The target is the lactose/cellobiose-specific IIB subunit of a PTS system from Clostridia.

Target sequence: MKIVVACTGGMSTDILVDRMKKEAESRNIACDIQAIHRNKIEEVLSSNNIDLLLLSPQLMGEFERIKAFAPGETKVEMLDMVKFGACDGHATLNFAIDLINE

Starting minibinder sequence: SRAVRAAEKLLEALEKAKRQEDSELARESIRTSRRILKIVRKPRMSKKDRERLDRNIEFLIMLLNRILLESKVSSKTKREIRKYAVRLMIATS

In silico complex, binder last:
């Protein structure tokens, strides 16, 4: 499964994604997880076949536009402010897996 | 503007939080929110202003996460903080 986390450019998303990767490795979950800057969202949605795009809370005002842009097979969801602020890799990975398996 | 209004309301809620529990966390949250307010009040936002805004909003999210989970601030005030933080993020996206 392919998971992308989009941010506005801070270190918090890189920390979050690193923790998600470590969590997936420890549980033997096969997934590709990457962080991108908001400027790459449309490129990634257009040219990559991804299962889930997670948006950092700073992008909340863009959610409806991005969701409408995404291909029908790609899920787009907002990260909760609390999970993102904590850089909680365990909770965020579980959230991502639950969304993909819906 | 919606961003100015949201930042002002967030500051009001954070001042309530500080009166309930005067902590460095509350003080830094107020300082960060004031920096954001200064930026969003500008009639035009340069590329540098946008970068500064994005950095301050990211820092604010980390501070507010701590307040929402860890502080002894009342549940009502925490709900106000969350509400106006969400409005600020929508308005500044």
């Amino acid at each position: 499964m392919k998971i992308v986390v989009a941010c506005t450019g801070g270190m918090s998303t890189d920390i979050l994604v690193d923790r998600m990767k470590k969590e997936a490795e420890s549980r033997n979950i096969a997934c590709d997880i990457q962080a991108i800057h908001r400027n790459k969202i449309e490129e990634v949605l257009s040219s990559n076949n991804i299962d889930l795009l997670l948006l950092s809370p700073q992008l909340m005002g863009e959610f409806e536009r991005i969701k409408a842009f995404a291909p029908g097979e790609t899920k787009v969801e907002m990260l909760d402010m609390v999970k993102f602020g904590a850089c909680d890799g365990h909770a965020t990975l579980n959230f991502a897996i639950d969304l993909i398996n819906e | 503007s919606r961003a100015v209004r949201a930042a002002e309301k967030l500051l009001e809620a954070l001042e309530k939080a500080k009166r309930q529990e005067d902590s460095e966390l509350a003080r830094e949250s107020i300082r960060t929110s004031r920096r954001i307010l200064k930026i969003v009040r500008k009639p035009r936002m340069s590329k540098k202003d946008r970068e500064r805004l994005d950095r301050n909003i990211e820092f604010l999210i980390m501070l507010l996460n701590r307040i929402l989970l860890e502080s002894k601030v009342s549940s009502k005030t925490k709900r106000e903080i969350r509400k106006y933080a969400v409005r600020l993020m929508i308005a500044t996206s």

Every structure described here, and every gain, loss or lack of change in binding, is computed rather than measured.

On a first pass, the binder mutation I90K is predicted to hurt binding. In the starting design, I90 sits on helix 4 and rests against target M60 and G61. The lysine variant cannot be placed reliably on the target, so its contacts are unknown, but a charge is plausibly a poor partner for a methionine and a glycine. The starting sequence remains the working design.

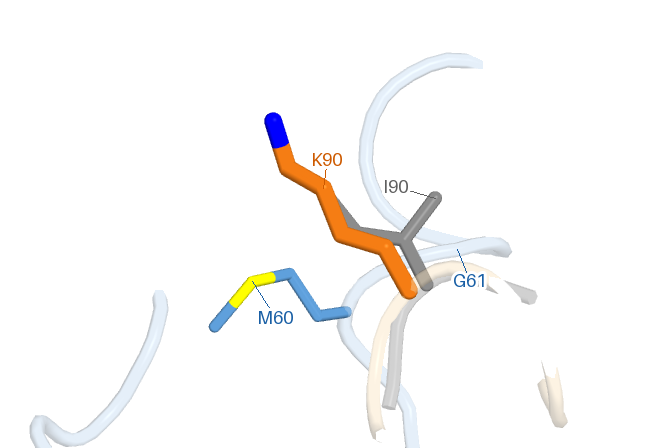
Binder mutation I90K beside target M60 and G61, with the old side chain in gray, the new one in orange and target residues in blue. Each close-up shows one of several predicted models, with close polar atoms joined by dashes; the text goes by what most predictions agree on, which may be fewer bonds.

The modelled outcome of I57V with I61K is a much less stable complex. Both isoleucines lie on binder helix 3, where I57 touches target Q58 and I61 fits against target P57, Q58 and M81. No dependable pose emerges for this design. Burying a lysine among largely nonpolar neighbors is a likely cost, although neither mutation is tested alone. Both are dropped.

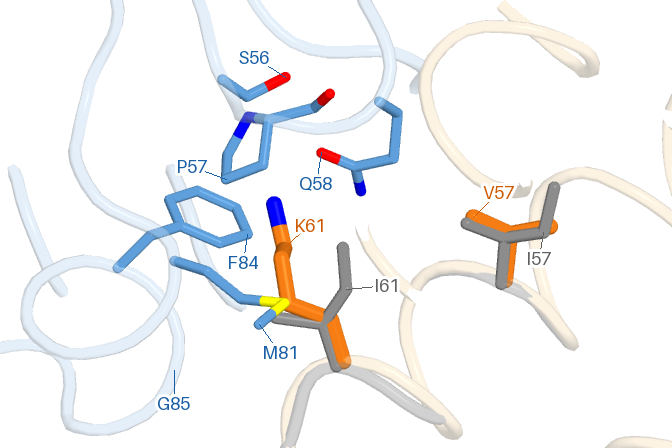
I61K and I57V, laid onto the working design's pose, near target P57, Q58, M81 and F84.

R50P pushes predicted binding downward. Binder R50, on helix 3, lies close to the like charge of target R38, so removing it might seem helpful. Proline, however, lacks the backbone NH that a helix needs, and damage to the helix may outweigh any relief from repulsion. The variant's placement is uncertain, and arginine stays.

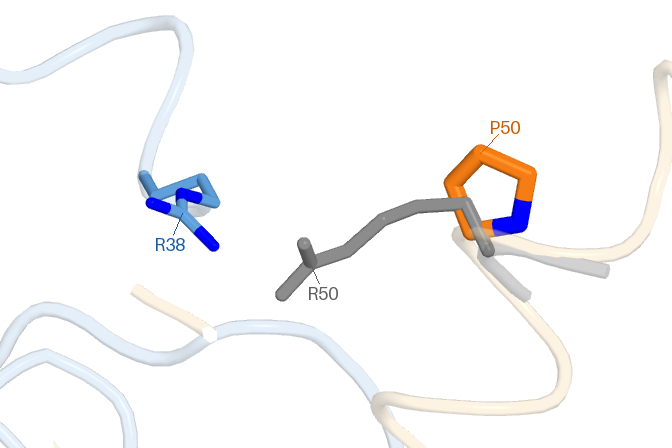
R50P shown with target R38.

At a glance, I57V with I90E looks harmful to predicted binding. Valine shortens the binder side chain that meets target Q58, while glutamate brings a negative charge to the position facing target M60 and G61. Poorer packing at either site could be responsible, but the pair is tested together and yields no reliable structure. Neither mutation is kept.

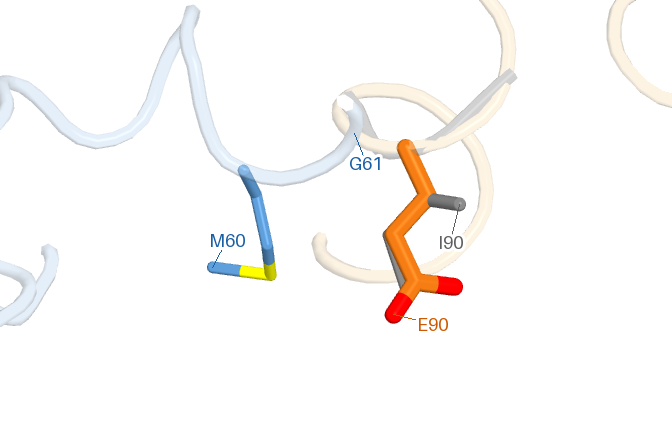
I90E beside target M60 and G61.

D54L greatly destabilizes the modelled complex. Binder D54, on helix 3, lies against T8 in a target loop. A bulkier, nonpolar leucine may be ill suited to the space beside that threonine, but with no trustworthy model of the new complex, the contacts do not explain so large a loss. Aspartate is retained.

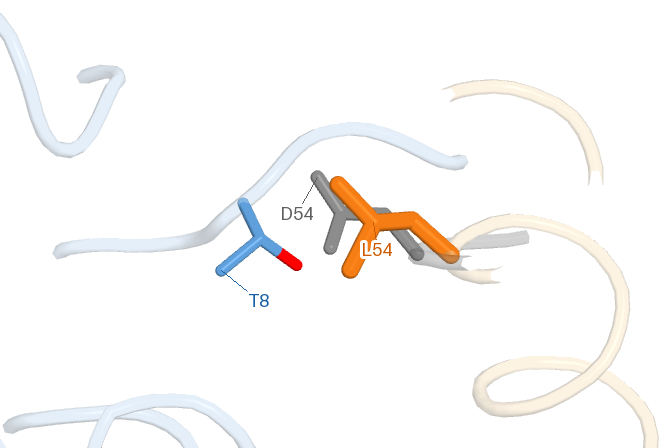
D54L next to target T8.

In short, S93A lowers predicted binding. Binder S93, in the loop that ends the chain, hydrogen bonds to the backbone of target Q58, M60 and G61 and nestles against L59 and G61. Alanine has no hydroxyl, so it probably gives up part of this polar attachment, though where the variant sits is unclear. The working design keeps its serine.

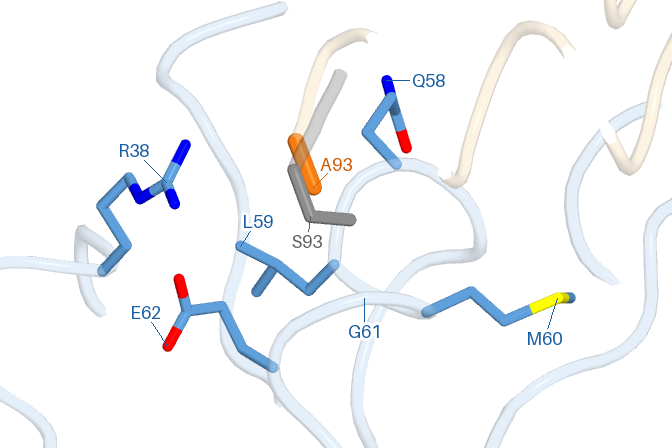
S93A among target Q58, L59, M60 and G61.

I90M appears neutral for predicted binding. Methionine on binder helix 4 covers the same target residues as isoleucine, M60 and G61. Set beside the lysine result, this suggests that the site cares more about nonpolar character than about the exact shape of the side chain. With nothing gained, I90 stays.

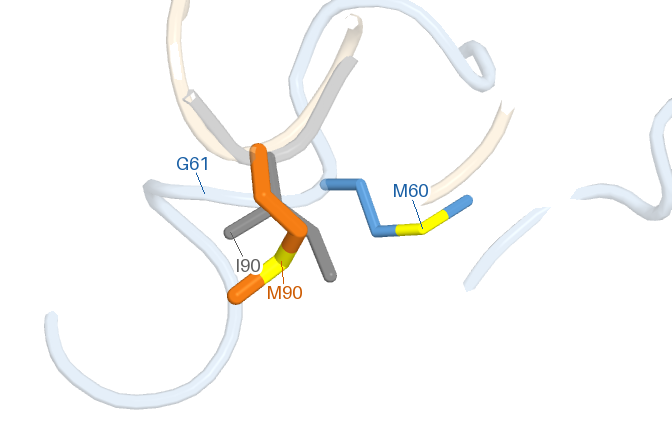
I90M against target M60 and G61.

The computed outcome of R82A with I90E is a far weaker complex. Binder R82, on helix 4, only grazes target M81 and V82, while the glutamate again replaces a nonpolar contact with target M60 and G61. No binding arrangement can be assigned with confidence. Every design so far with a charge at position 90 has lost ground, which casts suspicion on the glutamate, but its share cannot be separated from that of R82A. Both are discarded.

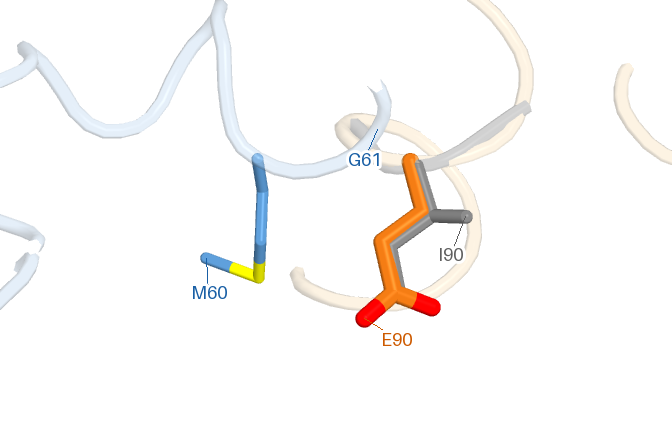
I90E, laid onto the working design's pose, with target M60 and G61.

M89F moves predicted binding essentially nowhere. Binder M89, on helix 4, lies across target P57, Q58 and M81. Phenylalanine keeps P57 and M81 but loses Q58, while elsewhere binder I61 reaches target F84 and binder L64 reaches target M81. These gains may simply balance the loss, and methionine remains in place.

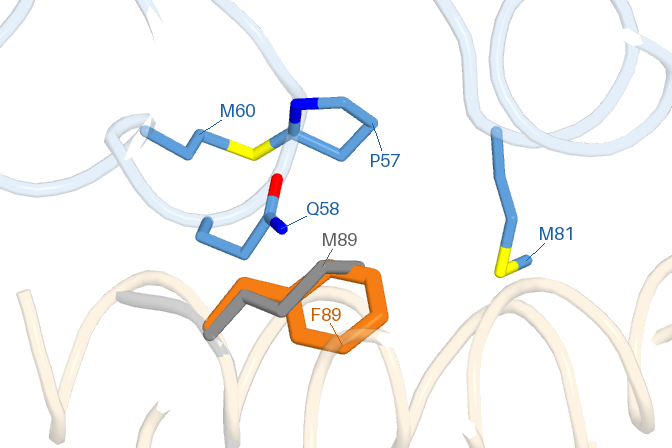
M89F near target P57, Q58, M60 and M81.

On inspection, E58D is predicted to help binding. Binder E58, on helix 3, touches target G10 and S12 and hydrogen bonds to both the backbone and the side chain of S12. Aspartate no longer packs against S12, but it keeps those bonds and the G10 contact, and adds hydrogen bonds to the backbone of target M11 and to target Q58. Backbone NH groups at the start of a helix are good partners for a carboxylate, and the shorter side chain seems to present its charge to them more neatly. This becomes the working design.

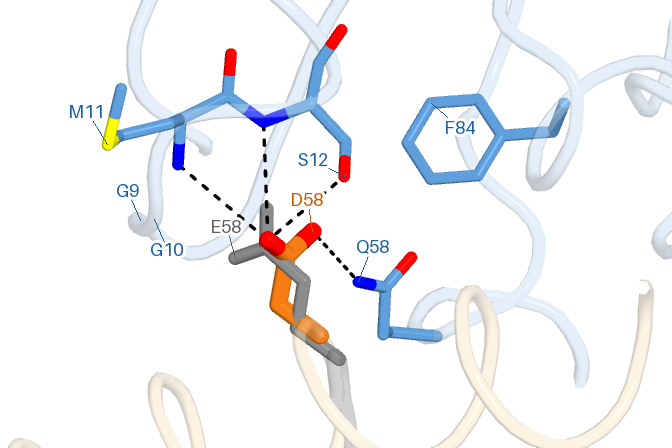
E58D with target G10, M11, S12 and Q58.

V86R leaves the stability of the modelled complex about the same. Valine and arginine at this position on binder helix 4 both lean on target M60, and binder N65 picks up a packing contact with target V82. The hydrocarbon stem of arginine can presumably stand in for valine while its charged tip stays in water. The mutation is not adopted from this design.

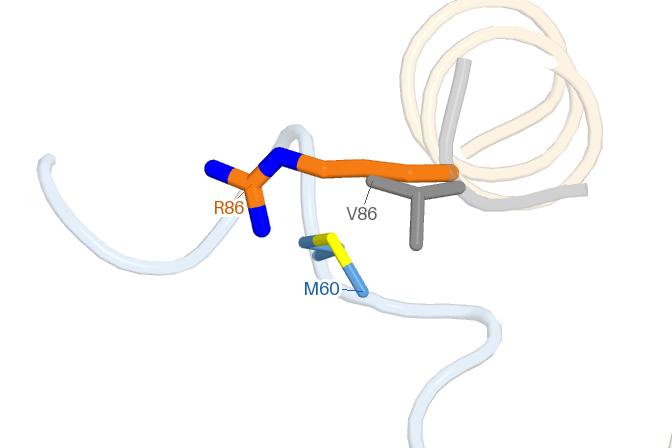
V86R alongside target M60.

M62R drives predicted binding sharply upward. Binder M62, on helix 3, makes only glancing contact with target G85. Arginine settles against G85 and forms a hydrogen bond to target S12, and binder D58 now packs against S12 as well. A long side chain with a hydrogen-bonding tip apparently links two parts of the target surface in a way that methionine cannot. R62 joins D58 in the working design.

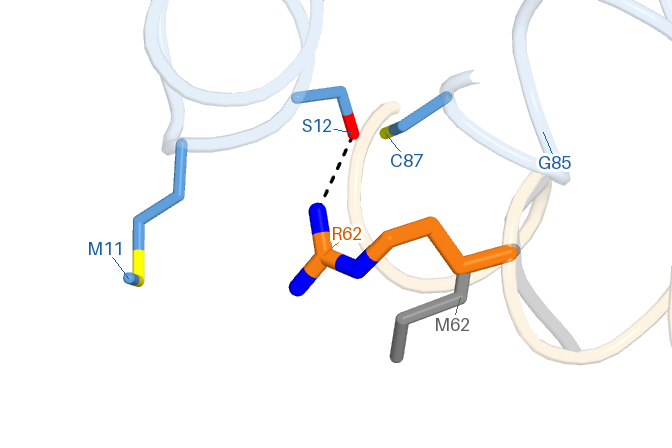
M62R near target M11, S12, G85 and C87.

A85L seems to make little difference to predicted binding. Alanine and leucine on binder helix 4 both contact target M81. With the larger residue, binder I61 gains target F84, but binder N65 loses its hydrogen bond to the target V82 backbone and its contact with A86, and binder L69 parts from V82. The extra bulk appears to redistribute contacts without improving the fit, so alanine is kept.

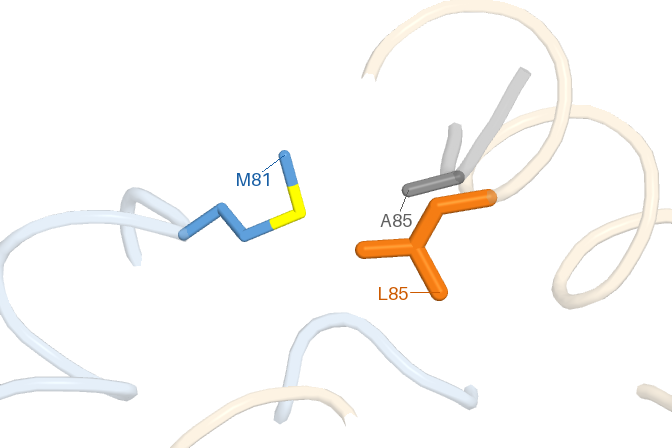
A85L facing target M81.

S93A, now made in the design carrying D58 and R62, destabilizes the computed complex. Here the serine hydrogen bonds to the backbone of target Q58 and G61 and rests on L59 and G61. Alanine merely brushes target R38, Q58 and G61, and a salt bridge between binder R82 and target D80 also disappears. A loss in two backgrounds supports the idea that the hydroxyl fastens the binder's tail to the target. S93 stays.

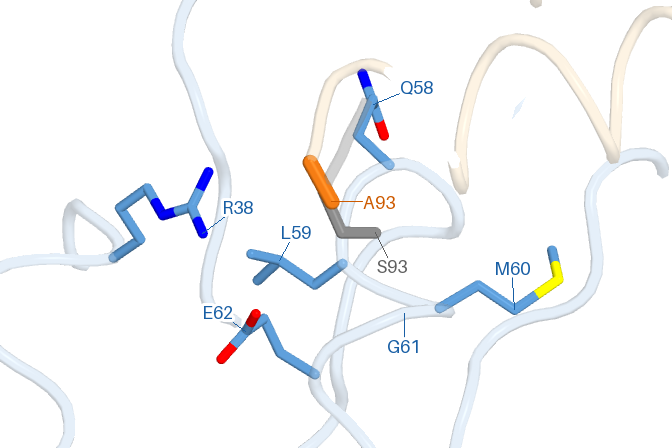
S93A with target R38, Q58, L59 and G61.

M89Y sends predicted binding steeply downward. Like phenylalanine, tyrosine holds on to target P57 and M81 and gives up the methionine's contact with Q58. In addition, binder D58 loses its hydrogen bond to target Q58, binder R82 its salt bridge with target D80, and binder A85 its contact with target M81. Since phenylalanine was tolerated, the added hydroxyl may be what fits badly, although the two rings were tried in different backgrounds. Methionine is retained.

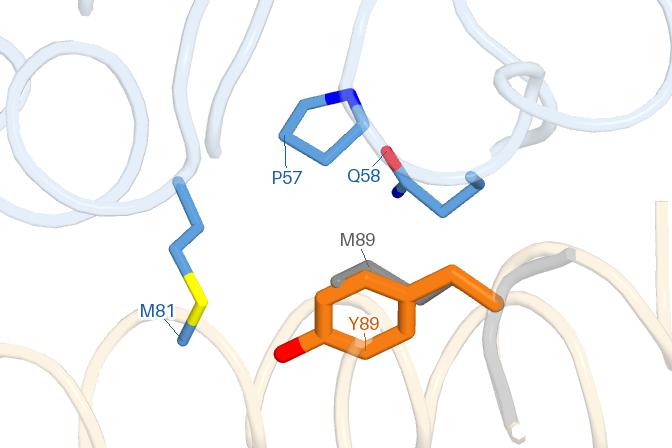
M89Y against target P57, Q58 and M81.

Taken together, N65A and V86R are predicted to help binding greatly. Binder N65, on helix 3, hydrogen bonds to the backbone of target V82 and touches G85 and A86. Alanine gives up that bond and the A86 contact and sits against V82 and G85, while R86 keeps the valine's contact with target M60. Binder L68 now reaches target V82, though the salt bridge from binder R82 to target D80 is lost. A small side chain may let helix 3 settle closer to this nonpolar patch. The neutral result for V86R alone points toward N65A, but that test preceded M62R, so the gain belongs to the pair. Both are carried forward.

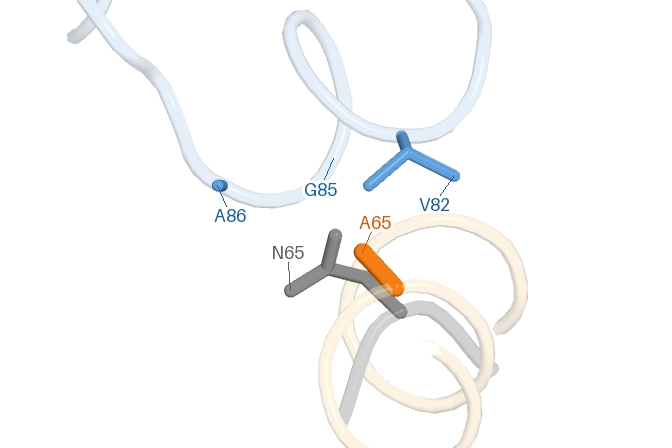
N65A beside target V82, G85 and A86.

The best design overall carries E58D, M62R, N65A and V86R. It is predicted to bind far better than the starting design, and its interface is modelled with confidence.

Final sequence: SRAVRAAEKLLEALEKAKRQEDSELARESIRTSRRILKIVRKPRMSKKDRERLDRNIDFLIRLLARILLESKVSSKTKREIRKYARRLMIATS

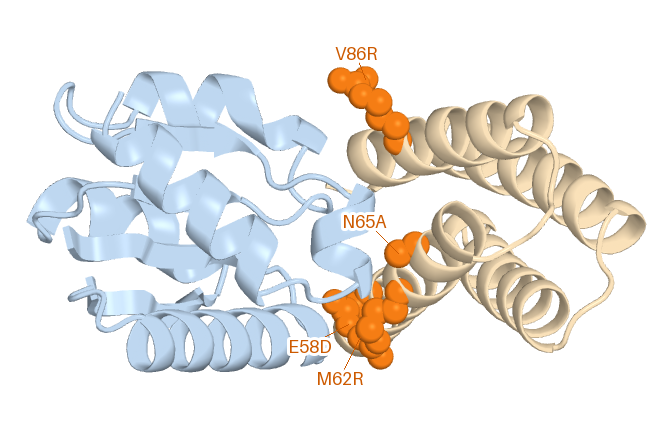
The whole final complex, with the target in pale blue, the binder in pale orange and the side chains that differ from the start as orange spheres.

The predictions favor a binder that meets the polar site around target G10, M11 and S12 with well-placed hydrogen-bonding groups on helix 3: a short carboxylate at position 58 and an arginine at 62, with aspartate kept at 54 beside target T8. Further along that helix, they favor nonpolar side chains, with isoleucine at 61 against target Q58, a small alanine at 65 against target V82 and G85 (tested only together with R86), and leucines at 68 and 69 against V82.

On helix 4, the favored pattern is methionine or phenylalanine at 89 over target P57 and M81, and isoleucine or methionine at 90 over target M60 and G61, followed by a terminal serine at 93 that bonds to the target backbone. Binder positions 85 and 86 are more permissive, accepting leucine and arginine respectively. The predictions argue against a charge at 90, proline at 50, leucine at 54, tyrosine at 89 and alanine at 93, and probably against lysine at 61, which was tried only alongside I57V.